User: The target is Thioredoxin-1 from the Asgard group: MDEELERIKKDKMMKLMKDDMPTVGNFPIAEVVELDDNSIDSFVTQSGIVVIDCWAVWCGPCRTMEPIMKQLAKEWSGNVTVGKLNVDQNPRTSMKYGIASIPNFLVFQDGKFLGNVVGAVGKKPFEKLFKKLLSGDKDKKEGYT
The starting minibinder is: SALEAFRRLVRELAAELGPEVIRERDLDELAREMRGEPILELVVAYYERVTPRLTPEQAREVMRRFIEFLRRQAQ

This is the structural model for those sequences.
Amino acid sequence: MDEELERIKKDKMMKLMKDDMPTVGNFPIAEVVELDDNSIDSFVTQSGIVVIDCWAVWCGPCRTMEPIMKQLAKEWSGNVTVGKLNVDQNPRTSMKYGIASIPNFLVFQDGKFLGNVVGAVGKKPFEKLFKKLLSGDKDKKEGYT
Amino acid sequence: SALEAFRRLVRELAAELGPEVIRERDLDELAREMRGEPILELVVAYYERVTPRLTPEQAREVMRRFIEFLRRQAQ
Repeated sequence: MDEELERIKKDKMMKLMKDDMPTVGNFPIAEVVELDDNSIDSFVTQSGIVVIDCWAVWCGPCRTMEPIMKQLAKEWSGNVTVGKLNVDQNPRTSMKYGIASIPNFLVFQDGKFLGNVVGAVGKKPFEKLFKKLLSGDKDKKEGYT
Repeated sequence: SALEAFRRLVRELAAELGPEVIRERDLDELAREMRGEPILELVVAYYERVTPRLTPEQAREVMRRFIEFLRRQAQ
């Protein structure tokens, strides 16, 4: 099987999807992206909010969060990008971000690591977090500088 | 030094899991090969070197210990 041919087919599909995008900026990613130690560093530098779902096969509670993270990726597309990473297969990420328990969700904004959300917390805590992060320093009163 | 502190952790693990499983010689080899690299990269490389000799449960505990070590180095 020619791996080069499969990569070319994938690249062509990505180009077709991009041709439908109306603006310059973040391209909406509505699906959870699978990552590894080699791909995560570039993935988390995207503008906007990035959340990484850190999981393992042996983690029952991780499975309860999977559909929730899929919903968040779809509903918050354009503002939030969601990836997932298997901690058993990716020790560098586990060590770099101190992932000692799972489910664990790494949260970034505009390339800056903000911290972890630990545990199967459900959908609402993420929605509150995203709303807070998107409202950021925009609450500063005009005219004080 | 960070290497000396990590060597002490490796010695502790060798006492707990056995010196044939957690080998200080593997650390000596990696430290020579990785001179100048960040301590994170050395700890990752060492983990990958020893994990084939560990049960899944042992590997998870070693990971926890290494994360704790790295947190202390970041202070």

Reply: All structures and binding outcomes here are computed by a model, and none is measured.

User: The first step is V43I in the binder, where Val43 touches the target's Met95. What happens?

Reply: The variant ranks higher and becomes the incumbent, the design that further substitutions build on. Ile43 still meets Met95, and its extra carbon probably fits more snugly against that hydrophobic side chain.

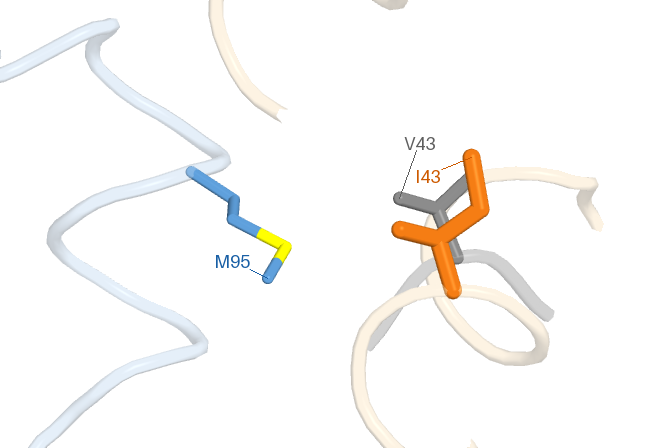
V43I beside target Met95, with the old side chain gray, the new one orange and the target blue. Only one of the repeated predictions is pictured each time, with dashes for its possible hydrogen bonds; the text counts only contacts that most of the models share.

User: Arg71 hydrogen-bonds to the backbone of target Gly98. What about R71Y?

Reply: It ranks lower than the incumbent. Tyr71 finds no lasting contact, and binder Ile67 loses target Ala100. Rigid tyrosine probably cannot reach the backbone as arginine does.

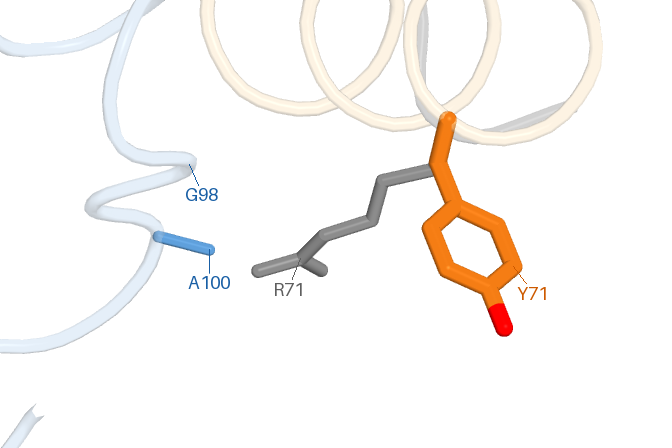
R71Y with target Gly98 and Ala100.

User: Ile67 lies against target Met95, Gly98, Ile99 and Ala100. How does I67F fare?

Reply: It is far less likely to bind, by the model, which cannot place it reliably. The ring may be too bulky to sit against this loop.

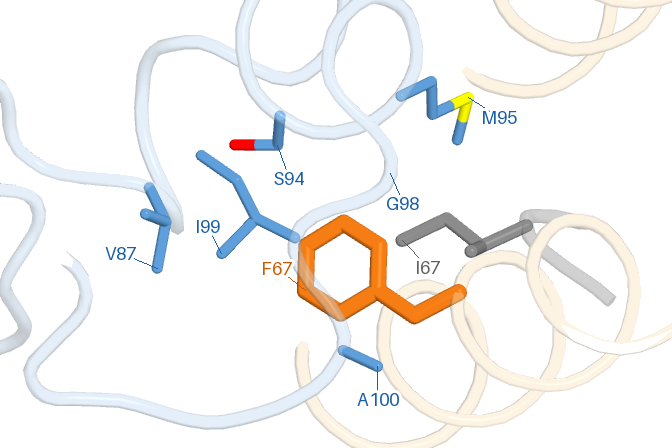
I67F near target Met95, Gly98, Ile99 and Ala100.

User: And E41N with F66L? Glu41 forms a salt bridge with target Arg92, and Phe66 touches target Met95.

Reply: The modelled interface deteriorates sharply. Asn41 hydrogen-bonds to Arg92 and Leu66 still touches Met95, but binder Ile67 loses that methionine. The missing charge, the smaller side chain at 66, or both could be responsible.

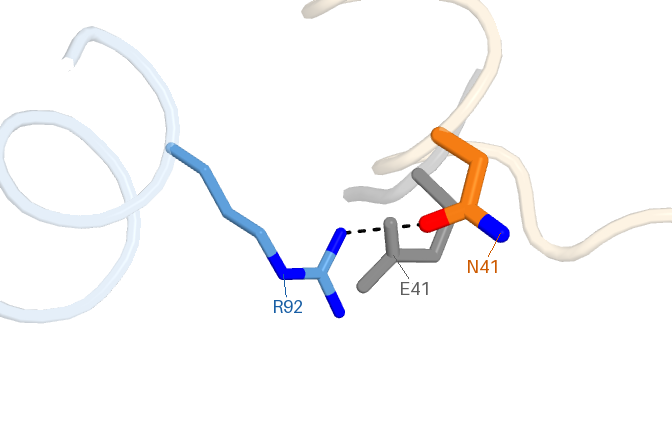
E41N beside target Arg92.

User: Leu40 and Leu70 both contact target Met95. What do L40M and L70A do?

Reply: Together they rank far worse, with no dependable binding arrangement. Alanine may leave a gap beside Met95, though neither substitution is tested alone.

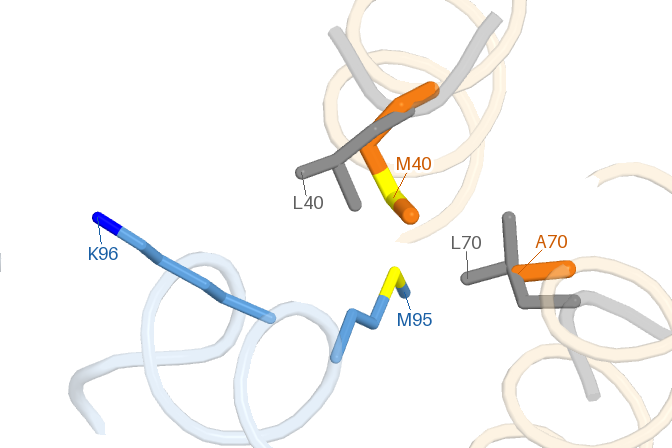
L40M and L70A with target Met95 and Lys96.

User: What about I67V with R71Q? Ile67 covers target Met95 and the adjoining loop, where Arg71 bonds to target Gly98.

Reply: The modelled interaction gets much weaker. Yet Val67 keeps the same partners and Gln71 keeps the backbone hydrogen bond, so the contacts do not explain the drop.

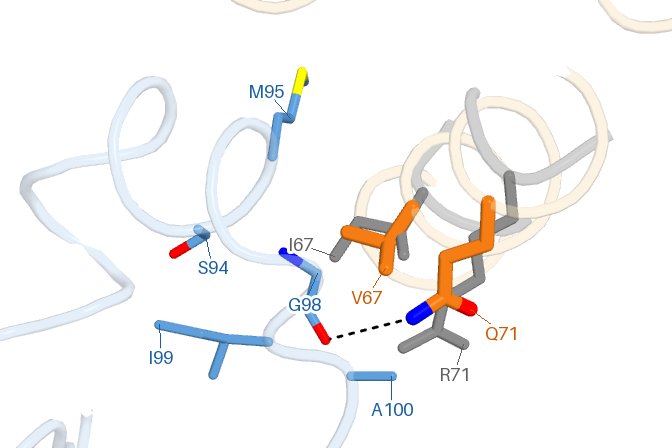
I67V and R71Q near target Met95, Gly98, Ile99 and Ala100.

User: Glu48 rests against target Pro91, and Leu70 against target Met95. How do E48R and L70I compare?

Reply: They rank far below the incumbent. Both contacts persist, and Arg48 adds a salt bridge to target Asp37, so the contacts offer no explanation. Isoleucine's branching might suit the helix less well, but its effect is not isolated.

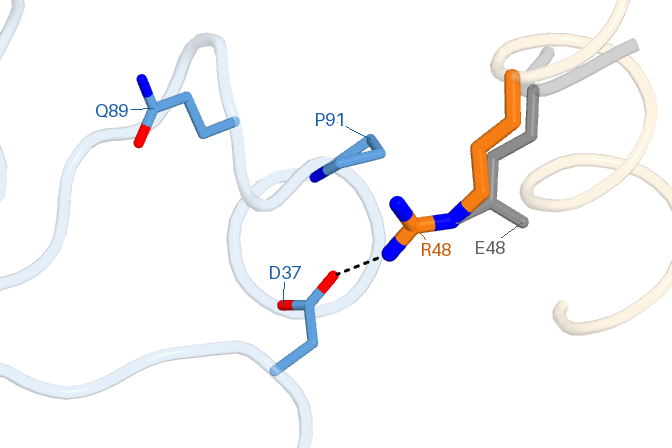
E48R with target Asp37, Gln89 and Pro91.

User: And L40R with E48K, where Leu40 touches target Met95 and Glu48 touches target Pro91?

Reply: Binding becomes much less likely, by the model, and no clear placement emerges. A charge at position 40 plausibly disturbs the hydrophobic cluster around Met95, though the pair changes together.

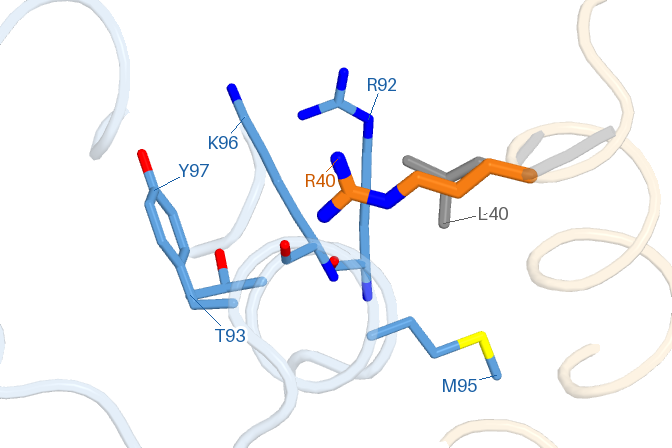
L40R laid onto the earlier design's pose, near target Arg92, Met95 and Lys96.

User: E41K reverses the charge of Glu41, the partner of target Arg92. What follows?

Reply: The design ranks far lower, and its position on the target is uncertain. Lysine probably turns attraction to Arg92 into repulsion.

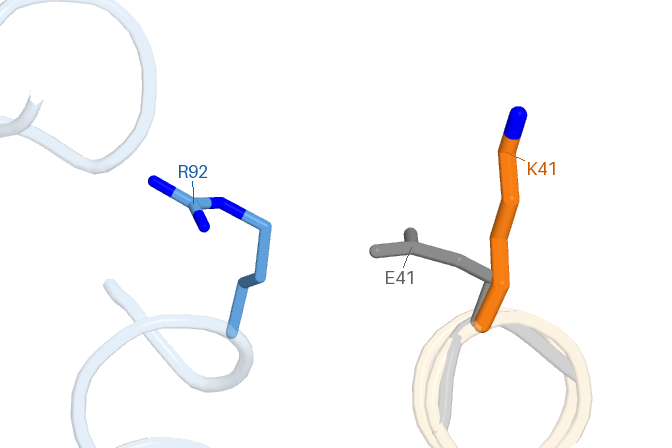
E41K beside target Arg92.

User: This step pairs R60K with I67Y. Arg60 leans on target Trp58, and Ile67 on target Met95 and the adjoining loop. How does it rank?

Reply: Far worse, without a trustworthy predicted complex. Tyrosine may crowd the loop, as phenylalanine seems to, while the share of Lys60 is unknown.

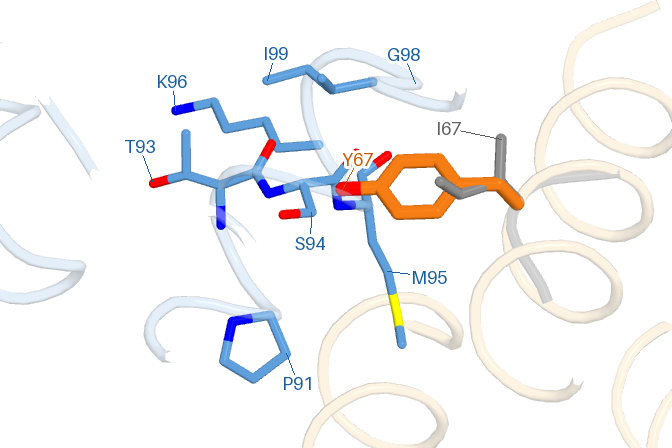
I67Y laid onto the earlier design's pose, near target Met95, Gly98 and Ile99.

User: Tyr47 spans target Pro91 and Met95. What does Y47M do?

Reply: It makes binding far less likely, by the model, which settles on no reliable arrangement. Flexible methionine probably cannot replace the ring's broad face.

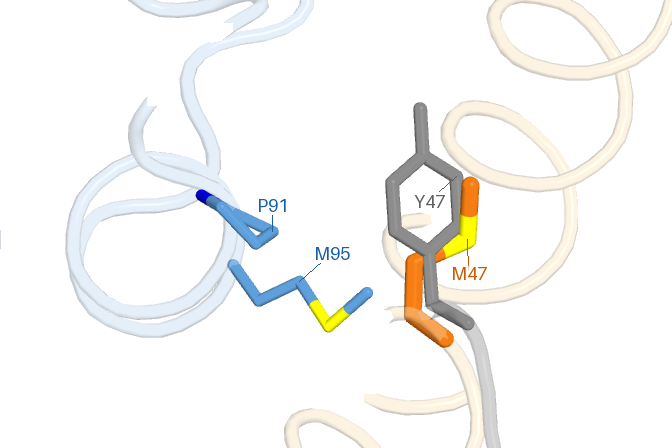
Y47M with target Pro91 and Met95.

User: And V44Y with Y47F? Val44 touches target Arg92, while Tyr47 meets target Pro91 and Met95.

Reply: The pair ranks much lower and cannot be placed with confidence. Tyr44 may be too large, or the lost hydroxyl at 47 may matter.

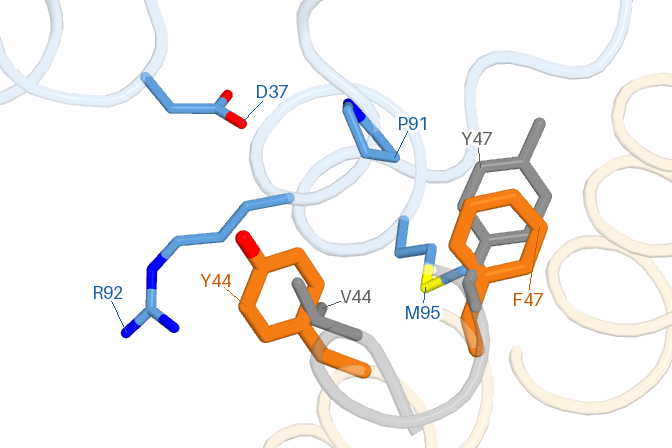
V44Y and Y47F near target Asp37, Pro91, Arg92 and Met95.

User: What about E41R, at Glu41's salt bridge to target Arg92?

Reply: It ranks far worse, with no convincing placement. As with lysine, two positive charges facing each other are the likely cause.

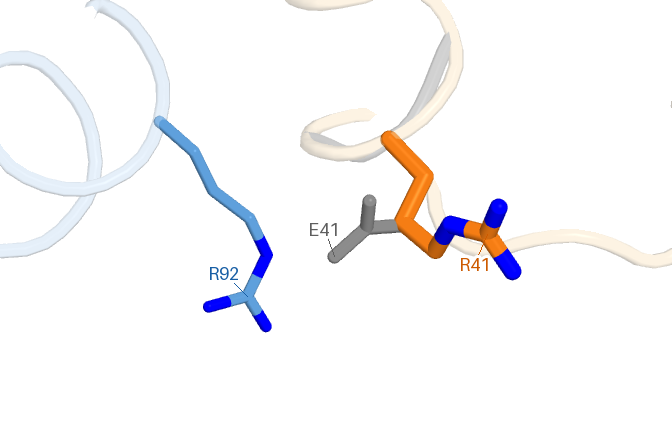
E41R laid onto the earlier design's pose, beside target Arg92.

User: How does Y47L fare, replacing the ring that touches target Pro91 and Met95?

Reply: It is much less likely to bind, by the model, and its contacts are uncertain. Together with Y47M, this suggests that hydrophobicity alone is not enough here.

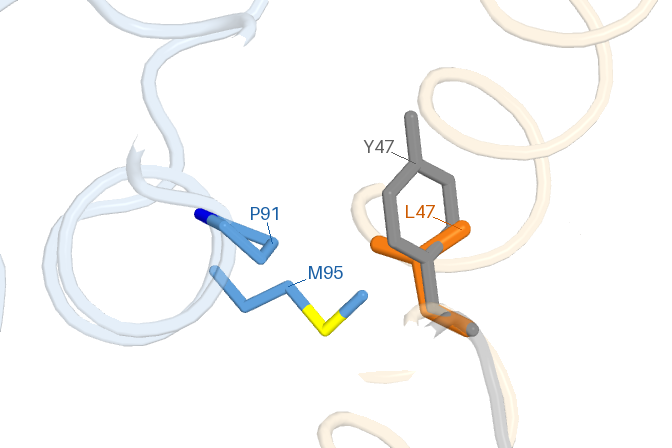
Y47L laid onto the earlier design's pose, with target Pro91 and Met95.

User: What about E41D with R60W? Glu41 pairs with target Arg92, and Arg60 touches target Trp58.

Reply: The modelled interface improves, and this becomes the incumbent, with Ile43 retained. Asp41 keeps the salt bridge, while Trp60 reaches target Val87 and Ala100 as well as Trp58. Either the shorter acid or the broader ring could account for the gain.

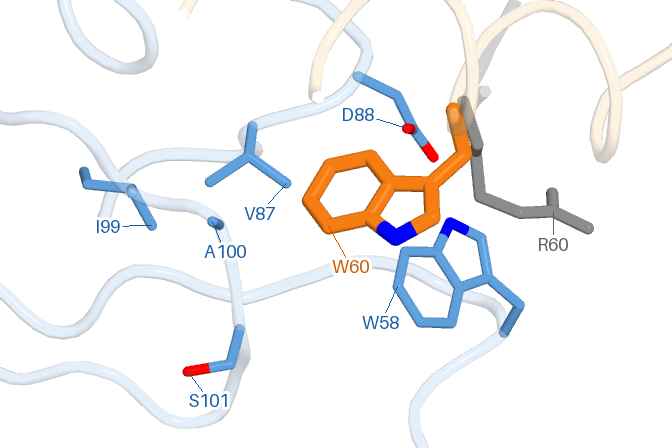
R60W near target Trp58, Val87 and Ala100.

User: And E48K with W60R? Glu48 touches target Pro91, and Trp60 meets target Trp58, Val87 and Ala100.

Reply: This ranks higher and takes over as the incumbent, carrying Asp41 and Ile43 forward. Lys48 stays on Pro91, the restored Arg60 touches only Trp58, and binder Leu40 regains target Lys96. Tryptophan's extra contacts therefore look dispensable. Lysine may suit the nearby target Asp37 better than glutamate does, but it is never isolated, and both earlier pairs with a positive residue at 48 rank far lower.

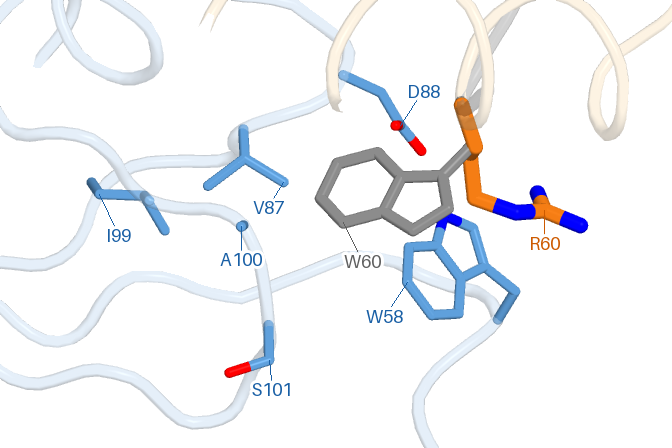
W60R near target Trp58, Val87 and Ala100.

User: Tyr47 contacts target Pro91 and Met95, and Phe66 shares that methionine. What do Y47R and F66W do?

Reply: They rank far below the incumbent, leaving no reliable picture of the complex. Losing the ring at 47 could be enough, so the effect of Trp66 remains unclear.

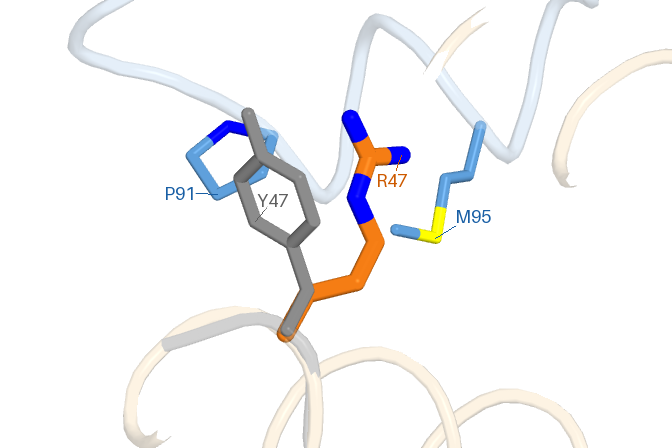
Y47R laid onto the earlier design's pose, with target Pro91 and Met95.

User: How about L40S with V44A? Leu40 touches target Met95 and Lys96, and Val44 touches target Arg92.

Reply: The modelled interface deteriorates greatly. Ser40 only grazes Met95, while Ala44 meets target Pro91 and Arg92. In the binder, Tyr47 and Phe66 lose Met95, Arg71 loses its backbone bond, and Pro56 picks up target Trp58. The smaller side chains may let the whole binder shift.

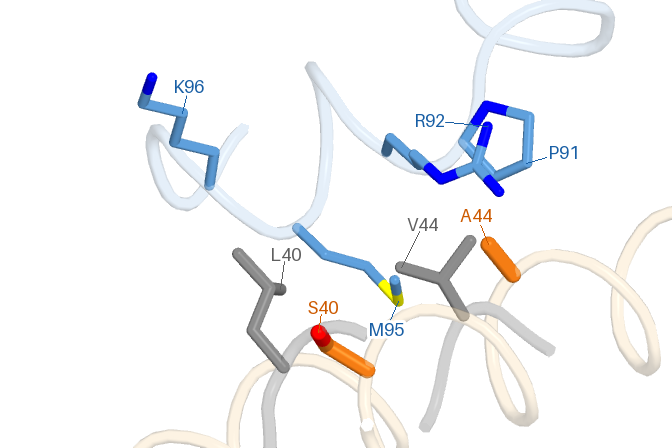
V44A and L40S near target Pro91, Arg92, Met95 and Lys96.

User: And I67N with R71Q? Ile67 contacts target Met95, Gly98 and Ile99, and Arg71 bonds to that glycine's backbone.

Reply: The modelled interaction gets far weaker. Asn67 hydrogen-bonds to the backbone of Ile99, and Gln71 holds no stable contact. The new bond probably cannot make up for the lost hydrophobic contact and the lost link to Gly98.

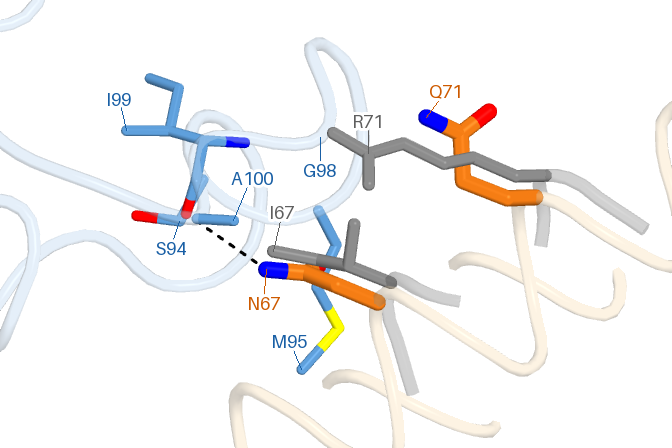
I67N and R71Q near target Met95, Gly98 and Ile99.

User: Which design ranks best overall?

Reply: The incumbent with E41D, V43I and E48K, which ranks far better than the start and has a confidently predicted interface: SALEAFRRLVRELAAELGPEVIRERDLDELAREMRGEPILDLIVAYYKRVTPRLTPEQAREVMRRFIEFLRRQAQ

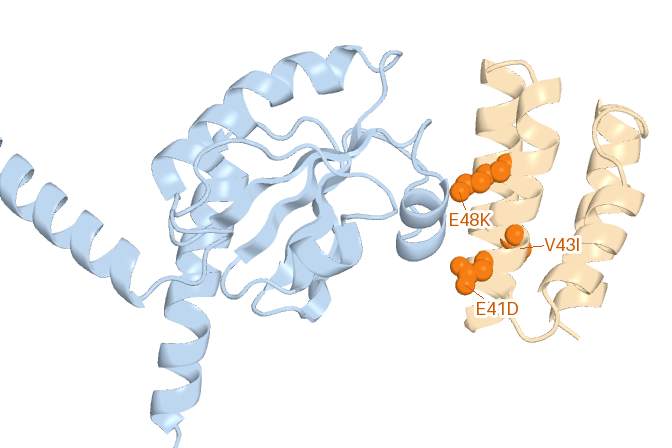
The final complex, with the target pale blue, the binder pale orange and the side chains changed by E41D, V43I and E48K as orange spheres.

User: What does this target want from a binder?

Reply: The predictions favor a hydrophobic cradle around target Met95, formed by Leu40, Ile43 and Tyr47 on the binder's third helix and Met63, Phe66, Ile67 and Leu70 on its fourth. Shape appears to matter, with isoleucine preferred at 43 and 67 and tyrosine at 47.

Around that core, they favor an acid at 41 and a compact valine at 44 facing target Arg92, with Arg71 reaching the backbone of target Gly98. Lys48 against target Pro91 and Arg60 against target Trp58 belong to the best combination, though their support comes only from paired substitutions.

They disfavor a positive charge at 41, methionine or leucine at 47, and aromatic rings at 67 or 71. Less certainly, because the evidence comes from pairs, they also disfavor shrinking the cradle's side chains or making them polar, even when a new hydrogen bond appears.